# Mutations in a minibinder against an LprI family protein

Target, a lysozyme inhibitor LprI family protein from Enterobacteriaceae (possibly one domain): LFRSIESTITLRKAEENIRLRINKWSEVKNAALDDAIPIALYRLDKSNQEFIRYRLAQCSFAESWGNGVGSFTRIYFCMAELNKQRAEQLMHADIPNYTEDTK

Starting binder, 87 residues: MEKLIKKLAKKFGIDPKQLKKEFPLIIDAAKKLEESDPEKAKEAINEFEKLLGIGDAEKAAKLLKKKGADVSAAAIRAMHAFMFGND

Predicted complex (target, then binder):
Amino acid sequence: LFRSIESTITLRKAEENIRLRINKWSEVKNAALDDAIPIALYRLDKSNQEFIRYRLAQCSFAESWGNGVGSFTRIYFCMAELNKQRAEQLMHADIPNYTEDTK
Amino acid sequence: MEKLIKKLAKKFGIDPKQLKKEFPLIIDAAKKLEESDPEKAKEAINEFEKLLGIGDAEKAAKLLKKKGADVSAAAIRAMHAFMFGND
């Protein structure tokens, strides 16, 4: 349980971090980046929503693993693993903290 | 995190300053339950995990109070929403 709470904190911090990195595109004088910010933020929000739905479905299935007897420990272990993987994915996304670079 | 704490506090009717105090108490209690005597700790942590997971915040808070963590049911409802993405 503690690990699933801690991993949730890690995930929420990763979500905030990537949102801040996207918003920093506004510090570059480039009209294309200014137009890209709301698109990227919308796609991030959609990706986050689908991750939550997937996590619920997958971790509900994980409760059935083992000897077939359901256990909340299996749900929380599954959540901790998926939260850590998602947080790593967001932290390592190729969205650098640029002030002058453009694509 | 500050904005999320304020949102959860309003949703569950708890002062944001109090929720900022109680969330760490829940986390610390969960950690202590996992680190104590393995045989007896498994029973207590399994019961708390079940109560938190099914959303029985009143019984979950009562269990934590017996273990020395004075945490409101509202804070436990907020923790459940935080973990399961219902914020």

The site centres on the target's N-terminal stretch, from Leu1 to Arg12, and a neighbouring helical surface bearing Phe72, Thr73 and Tyr76. Binder helices 2 and 3 surround target Leu1, while helix 5 lies against target Ile5, Thr8, Ile9 and Arg12.

All structures and outcomes here are computed, and none is measured in a lab. Each variant is built on and compared with the reference, the best design so far.

## E34Y and F84L

This pair is predicted to bind worse. Binder Glu34 hydrogen-bonds to the backbone of target Leu1 and Phe2, whereas Tyr34 bonds to target Arg3 instead. Binder Leu84 keeps the phenylalanine's contact with target Met79 and gains a backbone bond to Arg55, but loses Tyr76. Either mutation could be responsible.

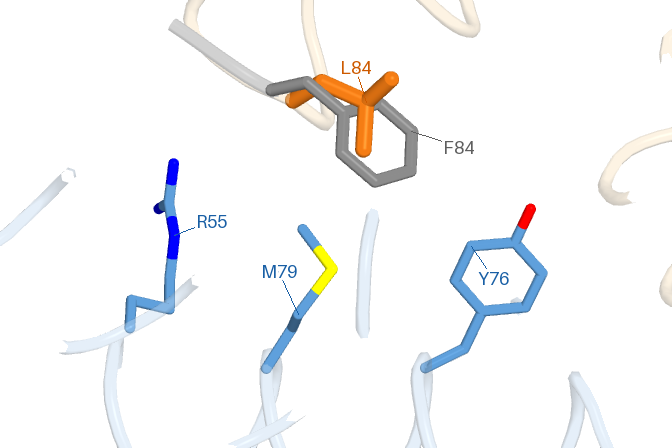
F84L beside target Arg55, Tyr76 and Met79, with the old side chain gray, the new one orange and target residues blue. Dashes in these pictures mark polar contacts in a single prediction; the text follows the consensus of the predictions, so the two can differ.

## I54M and F84N

These mutations are predicted to be tolerated, leaving the reference unchanged. Binder Met54 rests against target Phe72 as isoleucine does. Binder Asn84 trades packing against target Tyr76 and Met79 for a backbone hydrogen bond to Arg55, suggesting that the aromatic ring is dispensable.

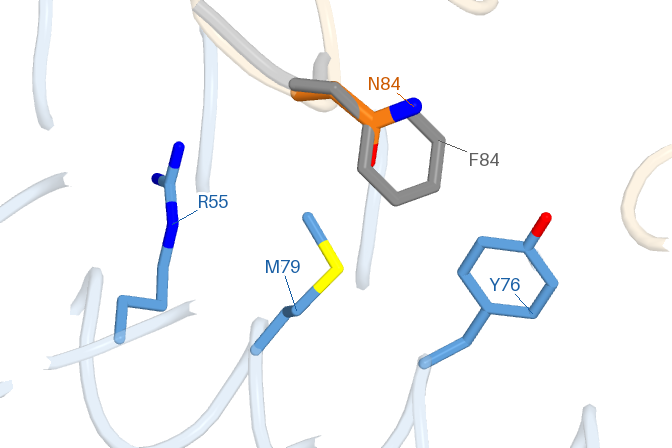
F84N with target Arg55, Tyr76 and Met79.

## L52F and F84Q

Predicted binding stays about level, and neither mutation is kept. Leucine and phenylalanine at binder position 52 both meet target Leu1. Binder Gln84 makes the same trade as asparagine, giving up hydrophobic packing for a backbone bond to target Arg55.

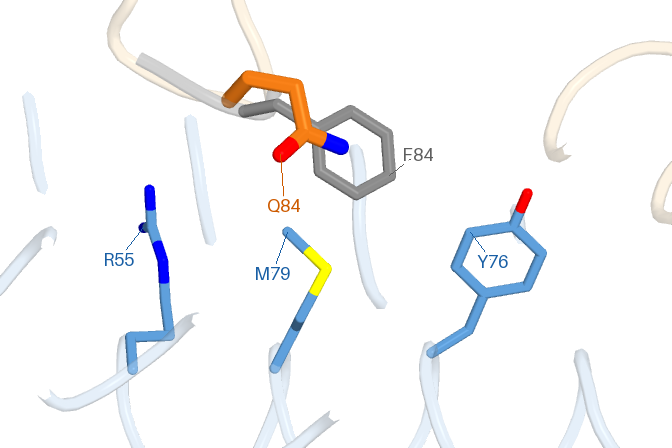
F84Q with target Arg55, Tyr76 and Met79.

## L4V and M83I

The variant is predicted to bind about as well as the reference, which stands. Binder Val4 only grazes target Arg12, where leucine packs against it. Binder Ile83 keeps target Ile5 and picks up Met79, but loses Leu1, Ser4, Tyr76 and the backbone bond to Arg55. Methionine's longer reach appears nonessential.

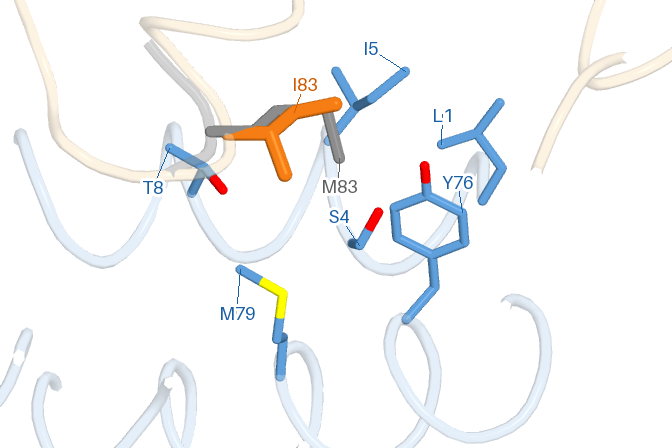
M83I among target Leu1, Ser4, Ile5, Tyr76 and Met79.

## A29M and I54T

Together these are predicted to be advantageous, and the variant becomes the reference. Binder position 29 makes no lasting target contact as either alanine or methionine, and Thr54 retains isoleucine's contact with target Phe72. The contacts do not explain the gain.

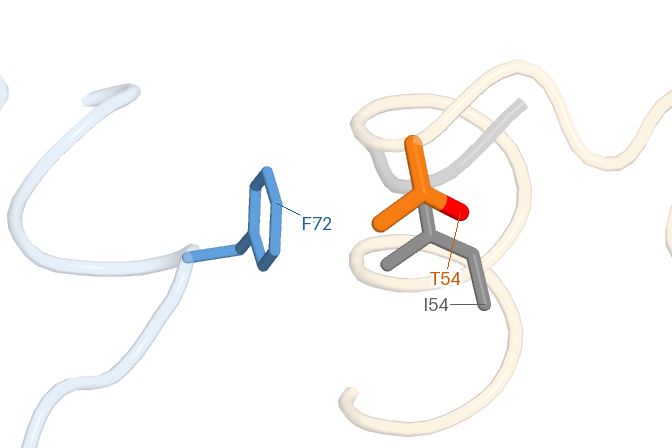
I54T beside target Phe72.

## E49L and L52I

This combination is predicted to be damaging. Binder Leu49 still lies against target Leu1 and Tyr76, but cannot make glutamate's hydrogen bonds to Thr73 and the Leu1 backbone. Binder Ile52 largely loses leucine's packing against target Leu1. Both changes plausibly loosen the hold on the target's N-terminus.

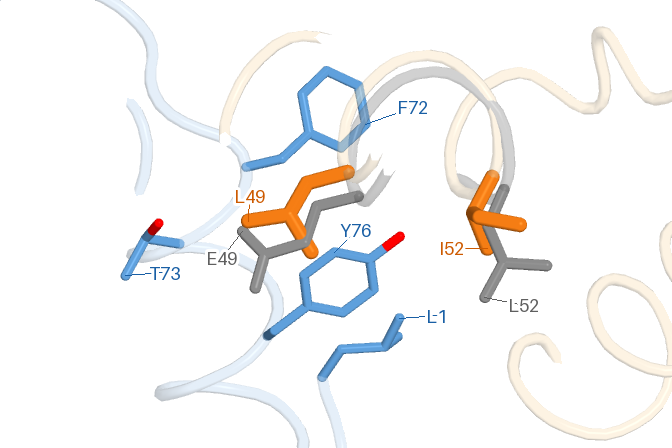
E49L and L52I with target Leu1, Phe72, Thr73 and Tyr76.

## K31Y and T54G

The variant is predicted to bind worse. Binder Tyr31 meets target Phe2 as lysine does, while Gly54 gives up most of threonine's contact with target Phe72. Leaving that ring without a side chain at position 54 is a plausible cause, though the mutations are not separated.

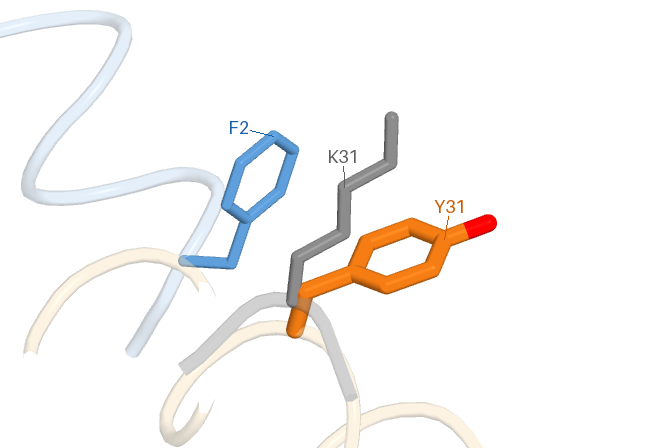
K31Y beside target Phe2.

## M79L and G85S

Worse binding is predicted for this pair. Binder Leu79 scarcely reaches target Ile5, which the longer methionine packs against. Binder Ser85 adds a backbone hydrogen bond to target Arg12, which glycine only brushes. Elsewhere, contacts with target Leu1 and Phe2 and a salt bridge to Arg3 disappear, and these losses may outweigh the new bond.

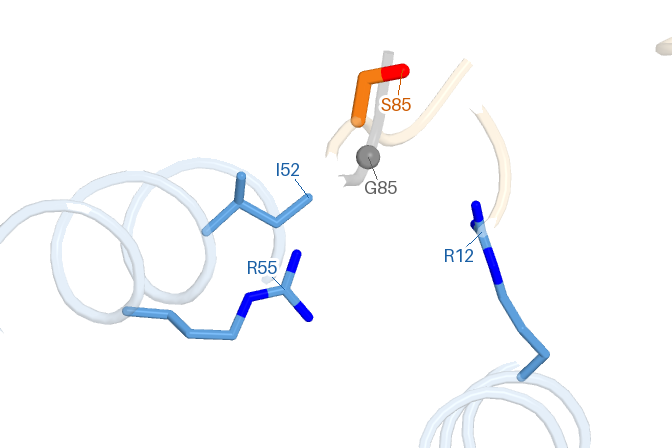
G85S with target Arg12, Ile52 and Arg55.

## A30V and T54I

This variant is predicted to bind better and takes over as the reference. Binder Val30 keeps alanine's contacts with target Leu1 and Phe2 and also reaches Ile5. Binder position 54 returns to isoleucine, still against target Phe72. Binder Glu34 regains a bond to the target Leu1 backbone while losing its Arg3 salt bridge. Valine may fill the hydrophobic patch more fully, but the credit belongs to the pair.

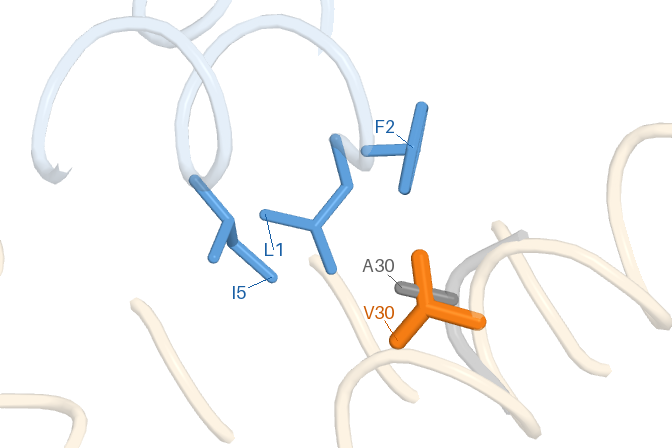
A30V with target Leu1, Phe2 and Ile5.

## P38E and K40E

The two mutations are predicted to be advantageous together, and both are carried forward. Binder position 38 lies in a loop and 40 in helix 3, and neither touches the target consistently before or after. Contacts therefore offer no explanation, although added negative charge or altered local structure might contribute.

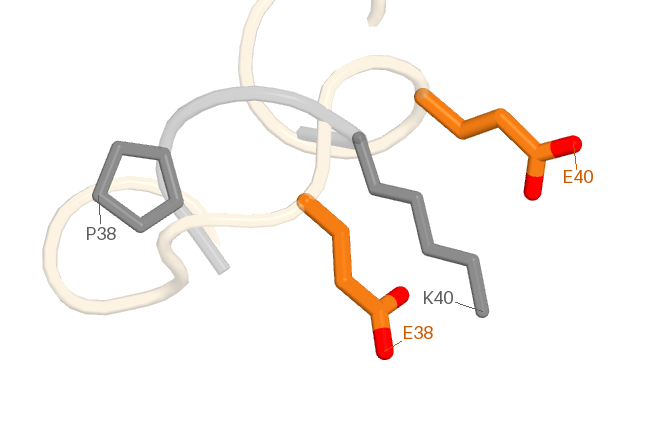
P38E and K40E, with the old binder laid onto the new pose and no target residue near enough to draw.

## E49S and M83D

This pair is predicted to be severely damaging. No reliable arrangement of the complex emerges, so the new contacts are unknown. Serine is probably too short to span target Leu1 and Thr73 as binder Glu49 does. Aspartate introduces a charge where binder Met83 sits among the hydrophobic side chains of target Leu1, Ile5 and Tyr76.

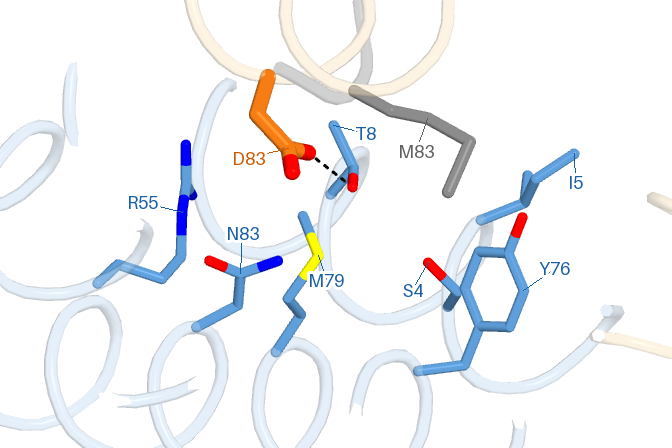
M83D with target Ser4, Ile5, Arg55, Tyr76 and Met79.

## L4F and A81G

These are predicted to be tolerated, and the reference stays. Binder Phe4 extends leucine's contact with target Arg12 to Lys13, while binder position 81 only skims Arg12 either way. Binder Lys3 gains a salt bridge to target Glu16 as binder Met1 loses its backbone bond there. The rearrangement brings no clear benefit.

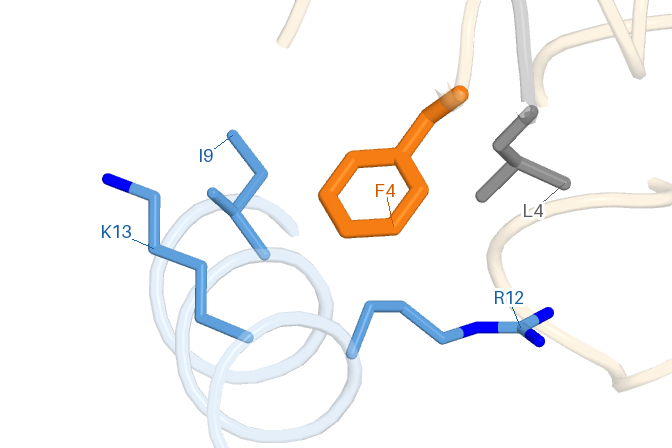
L4F with target Ile9, Arg12 and Lys13.

## L4F and F82I

The variant is predicted to bind worse. Binder Phe4 retains the contact with target Arg12. Binder Phe82 lies across target Thr8, Ile9 and Arg12, with a backbone bond to Arg12, but Ile82 keeps only Thr8. Since L4F is tolerated alongside A81G, losing the broad ring at position 82 is the likelier cause.

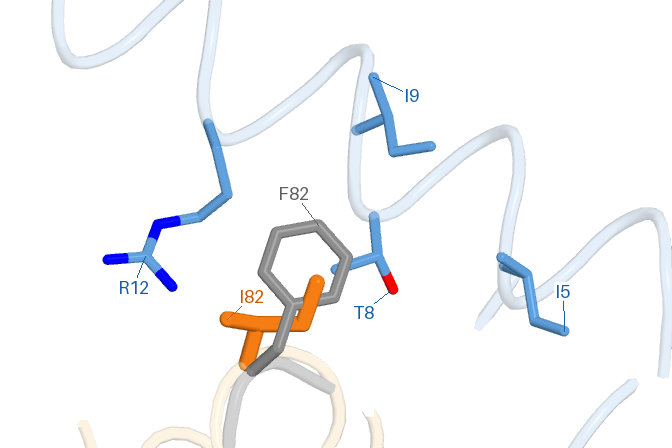
F82I with target Ile5, Thr8, Ile9 and Arg12.

## F82Q and F84W

Far worse binding is predicted here, and the binder cannot be placed on the target with confidence. Polar glutamine presumably substitutes poorly for binder Phe82 against target Thr8, Ile9 and Arg12. Tryptophan may also crowd the spot that binder Phe84 occupies beside target Tyr76 and Met79.

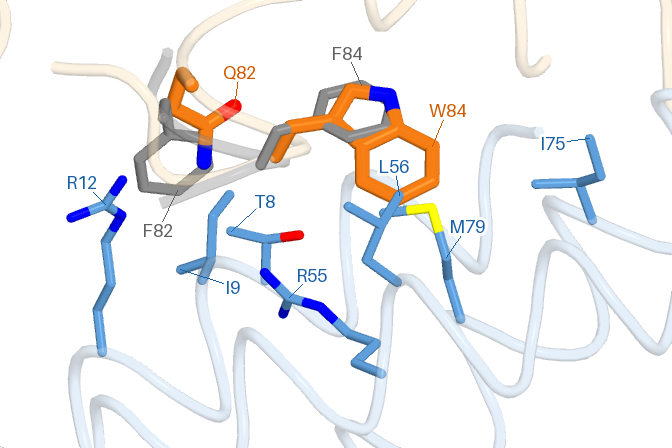
F82Q and F84W with target Thr8, Ile9, Arg12, Arg55 and Met79.

## V30Y and E34Y

The combination is predicted to be strongly damaging. Binder Tyr30 still meets target Leu1 and Phe2 and adds a bond to the Leu1 backbone, but loses Ile5. Binder Tyr34 keeps none of glutamate's contacts, and binder Glu49 also loses its bond to target Leu1. Two bulky rings may disrupt the close fit around the N-terminus.

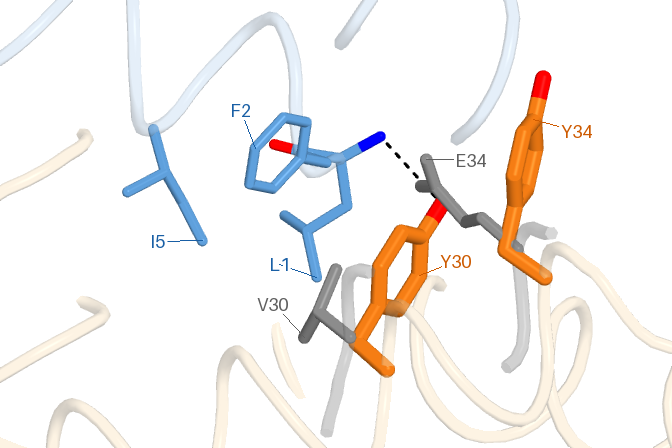
V30Y and E34Y with target Leu1, Phe2 and Ile5.

## G85E and D87Q

These tail mutations are predicted to be neutral and are not kept. Binder Glu85 forms a backbone hydrogen bond to target Arg12 that glycine lacks, while Gln87 replaces aspartate's salt bridge to that arginine with simple packing. The changes may offset each other, or both may matter little.

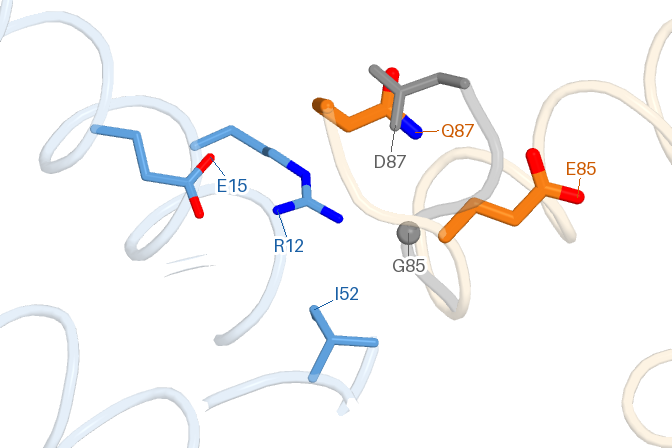
G85E and D87Q with target Arg12, Glu15 and Ile52.

## Final design: A29M, A30V, P38E and K40E

The best design overall: MEKLIKKLAKKFGIDPKQLKKEFPLIIDMVKKLEESDEEEAKEAINEFEKLLGIGDAEKAAKLLKKKGADVSAAAIRAMHAFMFGND

It is predicted to bind far better than the start, with a confidently modelled interface. Of its mutated residues, only Val30 steadily touches the target.

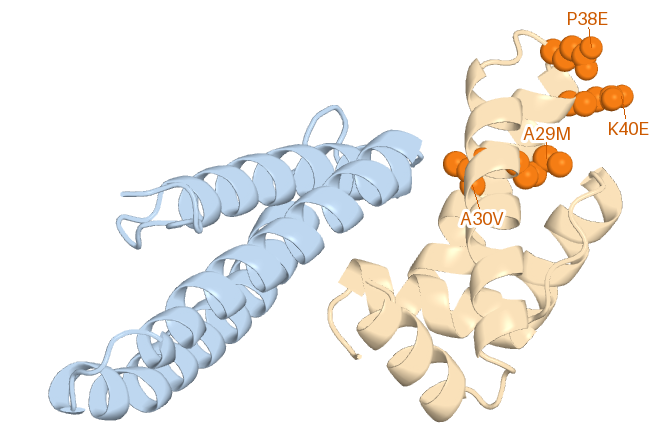
The final complex, with the target pale blue, the binder pale orange and side chains that differ from the start as orange spheres.

## What this target wants from a binder

The predictions favor enclosing the target's N-terminus with both polar and hydrophobic groups. Binder Glu34 and Glu49 supply hydrogen bonds to its backbone, and Glu49 also reaches target Thr73. A compact hydrophobic residue, valine, suits binder position 30 against target Leu1, Phe2 and Ile5.

In helix 5, they favor the ring of binder Phe82 across target Thr8, Ile9 and Arg12, along with methionine at binder position 79 and methionine or isoleucine at 83, both against target Ile5. At binder position 54, isoleucine, threonine and methionine all maintain contact with target Phe72. Binder positions 4 and 87 appear permissive, and 84 accepts asparagine or glutamine.

Because the mutations come in pairs, these assignments remain inferences. The predictions argue against replacing binder Glu34, Glu49 or Phe82, putting tyrosines at 30 and 34, removing the side chain at 54, or placing a negative charge at 83.